Side chain changes in a nanobody against RidA

The target is bacterial RidA, an enamine deaminase that clears reactive enamine intermediates.

Target sequence: MIKRIVIPPYDQYDLSTFVITNDLVHIGHFGGYGTKEGTLLTTIEEQMEQTLKYLEESLKEIDMSLQNIVKLTVILKNIEDFHGMHSIWEKNFDKDQYPVRTVITSDFVSDKCLVQVEGTACYK

Starting binder, a nanobody of 116 residues: QLQLVESGGGLVQAGGSMRLSCAASGTSDFDVMGWHRQAPGKQRELVAKIFGGDPGYDDSVKGRFTISRDNTKNTVYLQMNSLKVEDTAVYYCAAGYFAMAGFAYWGQGTQVTVSS

Computed backbone of the complex, before any changes:
Amino acid sequence: MIKRIVIPPYDQYDLSTFVITNDLVHIGHFGGYGTKEGTLLTTIEEQMEQTLKYLEESLKEIDMSLQNIVKLTVILKNIEDFHGMHSIWEKNFDKDQYPVRTVITSDFVSDKCLVQVEGTACYK
Amino acid sequence: QLQLVESGGGLVQAGGSMRLSCAASGTSDFDVMGWHRQAPGKQRELVAKIFGGDPGYDDSVKGRFTISRDNTKNTVYLQMNSLKVEDTAVYYCAAGYFAMAGFAYWGQGTQVTVSS
């Protein structure tokens, strides 16, 4: 069983927000360098926090929360932002429920982007 | 408060030209701006978008429409040439940040009517 979930604004591109295979949810990439009000966020801490908020809001559309995340790949533009990203990570996950994490670096299509995440979640 | 405000719509004869404008309020610096349209009884469809100065077009408008952006005025333009009756629609300005996978902000729309 494969179910494709497209949550706006992803409906404007040729990709899904989530793909569900049985109980496993494949999470498309998320970033957060702009607020819903249109403000540009310029620090790693702001962007990581907004990224996780967008991910949490999108997971709620499929009856999930950050607690259902089993793995995240965190993609940083600059490795020097690791500790700033991690400080937000610690605030957003419960100590007994940290996801598996891999951190890599990459350029992004937008030069405004400092961080993106992608990964996997699971229904209980 | 973010607002996207379209202007320049109206009535034009087939074969004619029209230029739409959309200004974004505030200090936002969007990665992508563009135009969608919705004809009566049809779904809203992408017409053109511009990302980092790189334009993209739906096949139905290639060669006739040109999108451009003035970052100093936070404004996107759509030059529509060789207009056809089937271009009749409400045209919506859209803007977004790429990391949100597309357009997240929309204008109220402007009517374009192409008469034969």

The site on RidA is mostly loops, spanning P8 to Y13, H29 to L40 and V109 to K112, with Y54 and S58 on a helix. Numbering runs sequentially along each chain, without an antibody scheme, and CDR1 to CDR3 are the nanobody's binding loops. Every structure and outcome here is computed, and none has been confirmed by experiment. All substitutions are in the binder, and each round starts from the best design so far.

Q: Round 1 makes Y97F, A99D and A104E in CDR3 of the starting design, which has no reliable placement on RidA. Is the variant expected to keep, gain or lose binding?

A: It is expected to bind about as before, so the start is retained. Its placement is also uncertain, leaving no contacts to interpret.

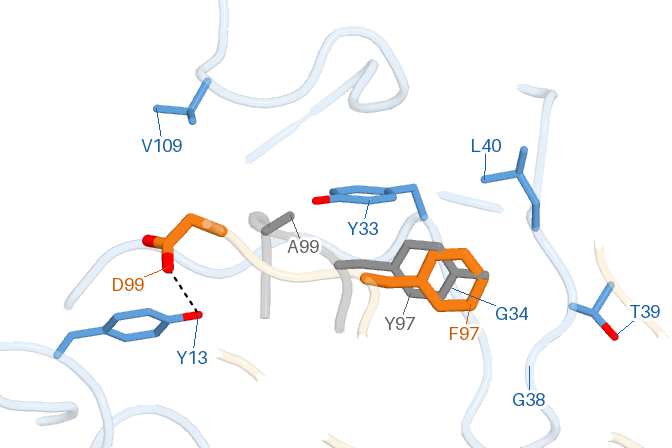
Y97F and A99D near target Y13, Y33 and L40, with old side chains gray, new ones orange and target residues blue. Each close-up shows one of several predicted models, with close polar atoms joined by dashes; the text goes by what most predictions agree on, which may be fewer bonds.

Q: Round 2 makes F51I in CDR2 and F103Y in CDR3, where the old contacts are unknown. How should it rank against the start?

A: About level in the prediction, and neither substitution is kept. The binder still has no settled position.

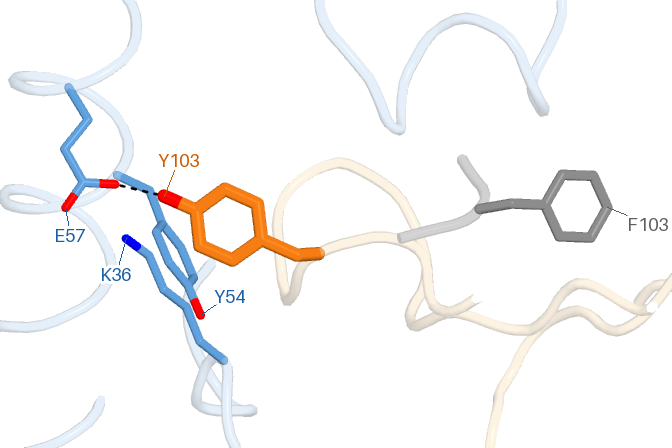
F103Y near target K36, Y54 and E57, with the old binder laid onto the new pose.

Q: Round 3 makes D31N in CDR1 and A101R in CDR3, again with no dependable old contacts. Would the variant lose grip?

A: Yes, its predicted grip loosens, and the start stays. The pair makes the binder more positive, but without a trustworthy pose the cause is unclear.

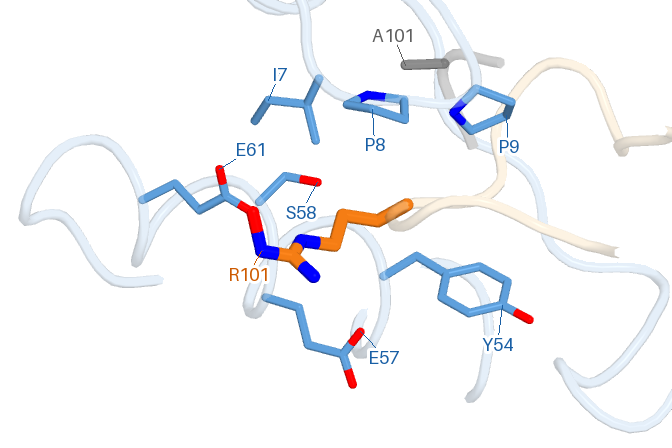
A101R near target P9, Y54 and E57, with the old binder laid onto the new pose.

Q: Round 4 makes A99E and A101F, replacing CDR3 alanines with no established partners. Is binding expected to hold, rise or fall?

A: It is predicted to rise, and this becomes the best design so far. In the now defined pose, binder E99 lies against target Y33 and V109, with a backbone hydrogen bond to Y33 and a hydrogen bond to Q116. Binder F101 rests on target P9 and Y54. Either the polar anchor or the added ring could be responsible.

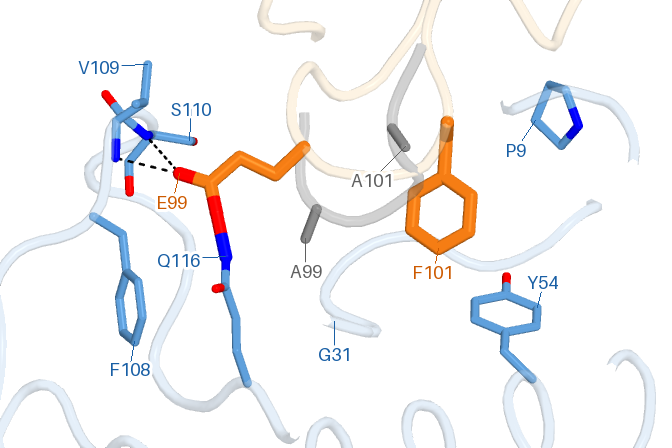
A99E and A101F among target P9, Y54, V109 and Q116.

Q: Round 5 makes V32L, at a CDR1 position with no steady partner, and F101A, removing the ring from target P9 and Y54. Where should it rank?

A: Roughly level in predicted binding, so it is not kept. The pose shifts, A101 only grazes target G34 to K36 and Y54, and L32 stays unengaged. Binder K49 gains a hydrogen bond to the target Q12 backbone while E99 loses its bond to target Y33, so gains may offset losses.

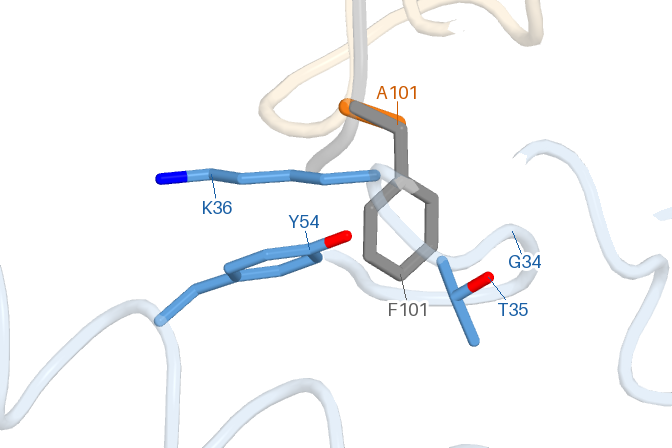
F101A near target T35, K36 and Y54, with the old binder laid onto the new pose.

Q: Round 6 makes S28H in CDR1 and G102L in CDR3. S28 hydrogen bonds to the target G38 backbone, and G102 has a backbone bond to target Y13. Would the grip loosen?

A: No, the modelled grip stays about the same, and the round 4 design stands. H28 leans on target G38, and L102 on target Q12 and Y13. Packing plausibly makes up for the lost bonds.

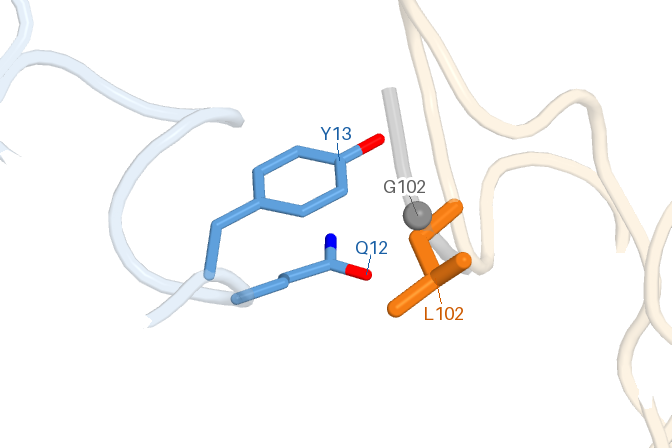
G102L beside target Q12 and Y13.

Q: Round 7 makes Y97F and E99H. Y97 touches target Y33, G34, G38 and L40 and bonds to the G38 backbone, while E99 engages target Y33, V109 and Q116. What is expected of binding?

A: Little predicted change, and the pair is set aside. F97 loses the bond but contacts target Y33, G34, G38 and K112. H99 hydrogen bonds to target H29 and Q116, suggesting that position 99 can manage without a negative charge.

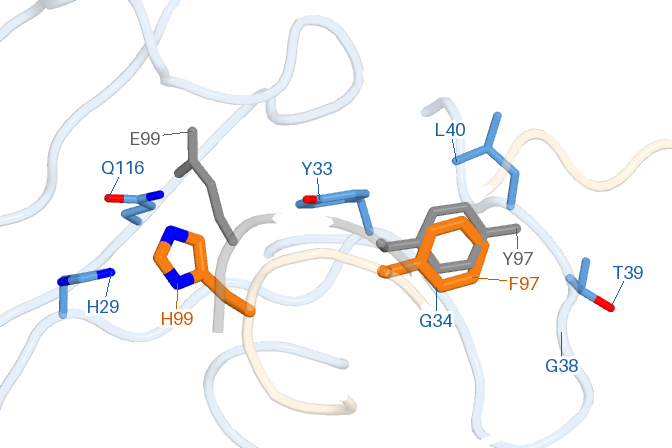
Y97F and E99H near target H29, Y33, G38 and Q116.

Q: Round 8 makes D31A and E99D. D31 hydrogen bonds to target Y33 and S110 and forms a salt bridge with K112, while E99 reaches target Y33, V109 and Q116. How should the variant rank?

A: Below the best design so far in the prediction, and it is dropped. The binder can no longer be placed reliably. Alanine cannot form the salt bridge and aspartate has less reach than glutamate, so either may be at fault.

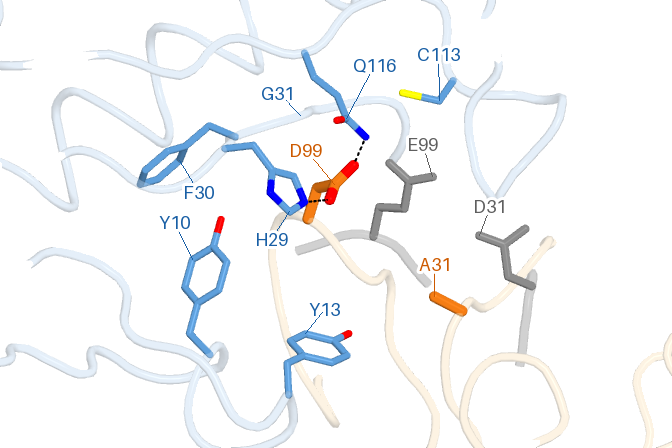
E99D and D31A, shown with target Y13, H29 and Q116.

Q: Round 9 makes V32L, G52V and F101A. Neither V32 nor the CDR2 residue G52 has a lasting contact, while F101 sits on target P9 and Y54. Would the variant lose grip?

A: No, its predicted grip tightens greatly, and all three are carried forward. In a shifted pose, V52 meets target V109, A101 fits against target T35 and K36, and binder K49 bonds to target Y13. L32 remains unengaged. Round 5 made the other two substitutions without benefit, so G52V makes the difference in this combination, probably through the hydrophobic contact between valines.

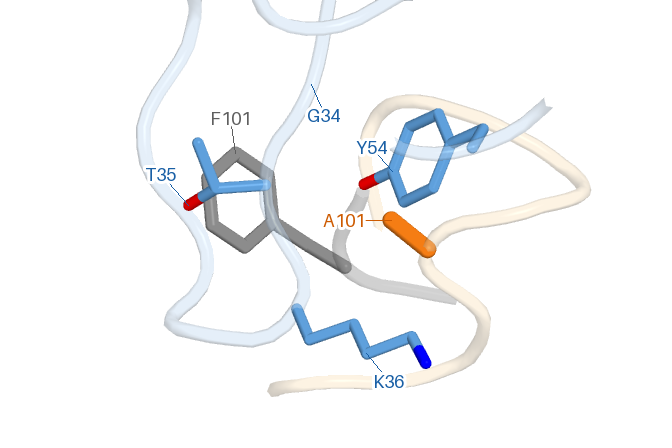
F101A near target G34, T35 and K36, with the old binder laid onto the new pose.

Q: Round 10 makes Y97F, A104G and Y105F in CDR3. Y97 now touches target G38, L40 and K112, A104 brushes target K36 to G38, and Y105 bonds to the target G38 backbone. Is binding expected to hold, rise or fall?

A: It is expected to fall, so the round 9 design stays. F97 keeps only target G38, G104 skims target K36, and F105 lies against target E37 and G38 without the bond. The missing hydroxyls may matter, though the glycine could also contribute.

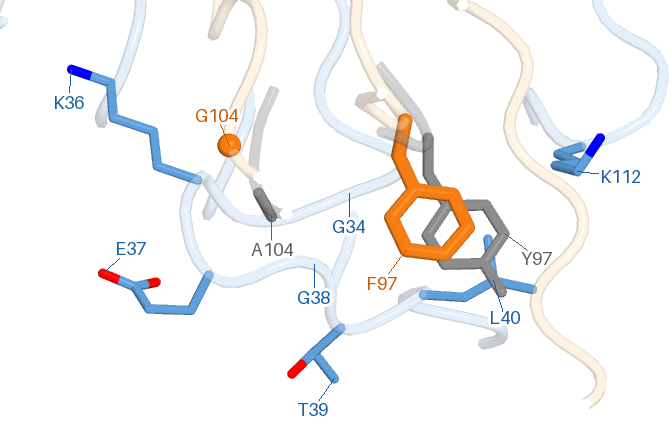
Y97F and A104G near target K36, G38, L40 and K112.

Q: Round 11 makes D31E, K49F and A104N. D31 holds target Y33, S110 and K112, K49 in CDR2 bonds to target Y13, and A104 lightly meets target K36 to G38. Where should it rank?

A: Lower in predicted binding, and it is not kept. The pose moves, and although E31 preserves the hydrogen bonds and salt bridge, F49 finds no steady partner and N104 only grazes target K36. Binder D29 also loses its backbone bond to target K112. These lost polar links are a plausible cause.

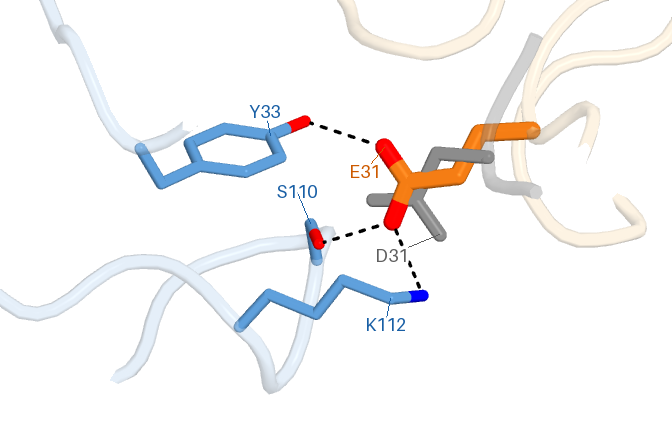
D31E beside target Y33, S110 and K112.

Q: Round 12 makes Y97F and M100V. Y97 contacts target G38, L40 and K112, and M100 in CDR3 nestles among target Y10, F30 and Y54. Would the grip loosen?

A: Yes, the modelled grip loosens greatly, and the pair is dropped. The pose shifts, with V100 along target G31 to G34 and Y54, and F97 against target Y33, G34 and G38 to L40. Binder D31 loses its salt bridge. Short, branched valine probably cannot reach among the aromatic rings as methionine does, though it is not tested alone.

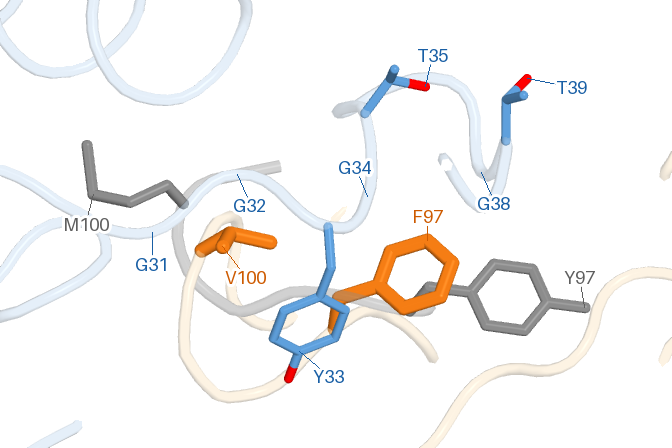
M100V and Y97F near target G32, Y33, G34 and G38.

Q: Round 13 makes V52G and Y97F, changing the residue on target V109 and the one on target G38, L40 and K112. Is the variant expected to keep, gain or lose binding?

A: It is predicted to lose a great deal, and is not kept. G52 hardly reaches target V109, while F97 settles on target Y33, G34 and G38 to L40. Together with round 9, this suggests that the valine contact matters, although Y97F may share the blame.

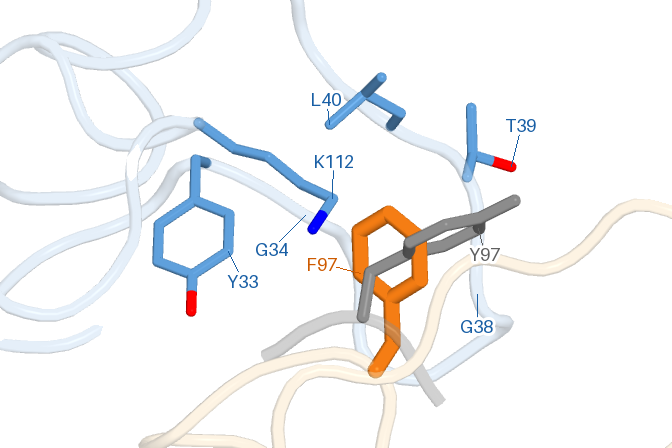
Y97F among target Y33, G38, L40 and K112.

Q: Round 14 makes D29Y in CDR1 and F98W in CDR3. D29 has a salt bridge and a backbone bond with target K112, and F98 lies along target G31 to G34 and Y54. How should it rank?

A: Far below the best design so far in the prediction, so it is dropped. No dependable pose remains. Losing the charge pair, crowding by tryptophan, or both could explain it.

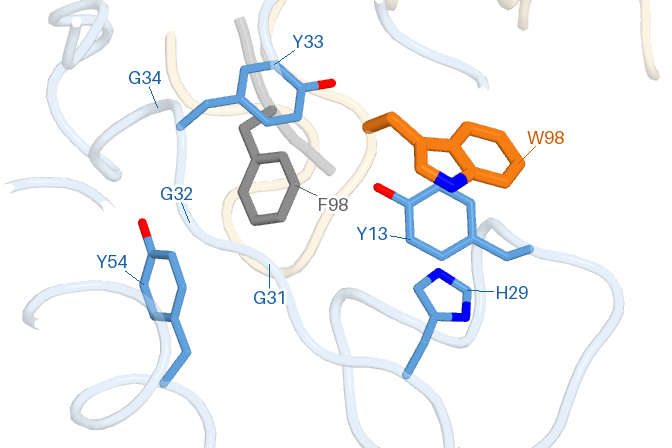
F98W near target Y13, H29, Y33 and Y54.

Q: Round 15 makes L32I, at a position without steady contacts, and F98A, removing the ring from target G31 to G34 and Y54. Would the variant lose grip?

A: Yes, its predicted grip weakens sharply, and the round 9 design stays. A98 touches only target Y33, and I32 brushes target Q12 and Y13. Binder K49 and E99 lose hydrogen bonds to target Y13. Uncompensated loss of packing may contribute, as may the differently branched isoleucine.

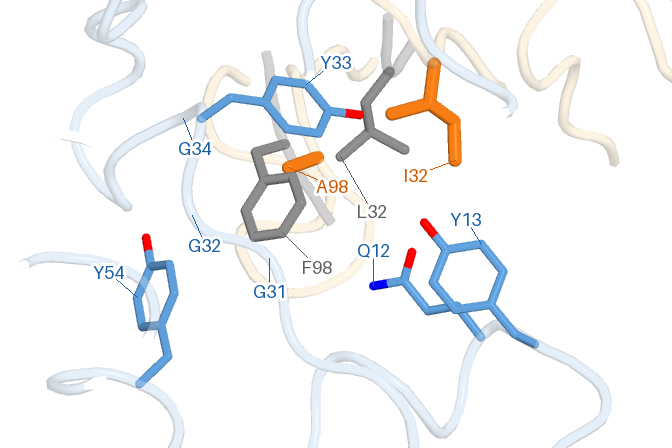
F98A and L32I near target Q12, Y13, Y33 and Y54.

Q: Round 16 makes F98G and Y105V. F98 covers target G31 to G34 and Y54, while Y105 touches target G38 and bonds to its backbone. Is binding expected to hold, rise or fall?

A: It is predicted to rise greatly, and both are carried forward. G98 only skims target Y13, and V105 has no steady contact, so their own contacts do not explain it. Elsewhere, binder Y97 gains packing and a backbone bond with target Y33, and binder F30 reaches target G38. Since the alanine variant fares badly, small size alone is an unlikely reason. Glycine may permit a loop shape that alanine cannot, but Y105V could also be responsible.

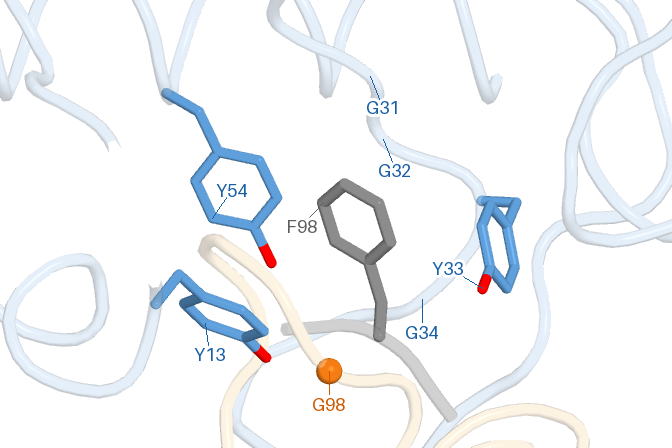
F98G near target Y13, Y33 and Y54.

Q: Round 17 makes D31N and Y97F. D31 bonds to target Y33 and S110 and pairs with K112, while Y97 spans target Y33, G34, G38 to L40 and K112. Where should it rank?

A: Below the best design so far in predicted binding, and it is dropped. F97 retains the tyrosine's contacts, whereas N31 keeps only the bond to target Y33. That points to the lost negative charge as the likelier cause.

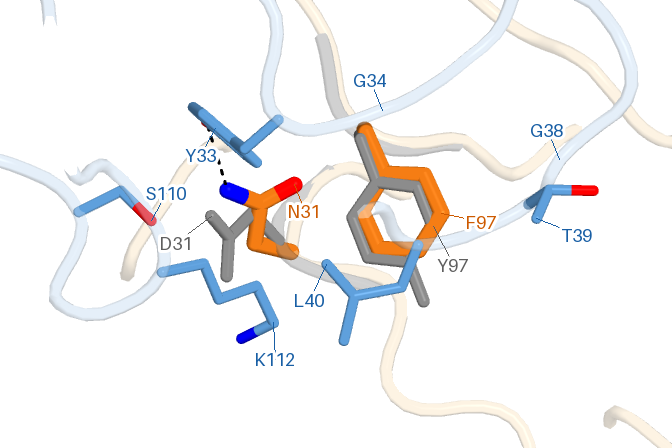
Y97F and D31N near target Y33, L40, S110 and K112.

The best design overall comes from round 16. It carries V32L, G52V, F98G, A99E and Y105V, has a confidently modelled interface, and ranks far above the start in predicted binding.

Final sequence: QLQLVESGGGLVQAGGSMRLSCAASGTSDFDLMGWHRQAPGKQRELVAKIFVGDPGYDDSVKGRFTISRDNTKNTVYLQMNSLKVEDTAVYYCAAGYGEMAGFAVWGQGTQVTVSS

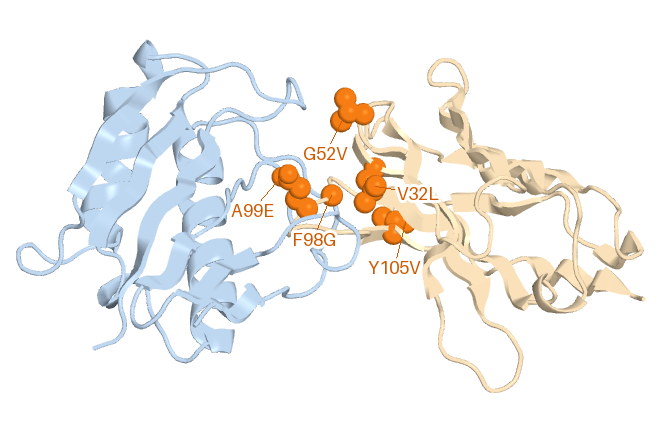
The whole final complex, with the target pale blue, the binder pale orange and side chains that differ from the start as orange spheres.

The predictions favor an acidic CDR1, with binder D29 and D31 pairing with target K112, and D31 also bonding to target Y33 and S110. In CDR2 they favor a compact hydrophobic residue, V52, against target V109, the best isolated effect in the series, and a polar K49 toward target Q12.

In CDR3 they favor tyrosine at 97 along the target loop from Y33 to L40, a hydrogen bonding side chain at 99 that reaches target H29, and a long, flexible M100 among target Y10, F30 and Y54. Alanine suffices at 101, and glycine at 98 is favored together with valine at 105.

Variants that neutralize binder D29 or D31, put phenylalanine at 49, strip V52, shorten E99 to aspartate or M100 to valine, or place alanine or tryptophan at 98 are predicted to bind less well. Each of those changes comes with other substitutions, so they are cautions rather than separately established rules.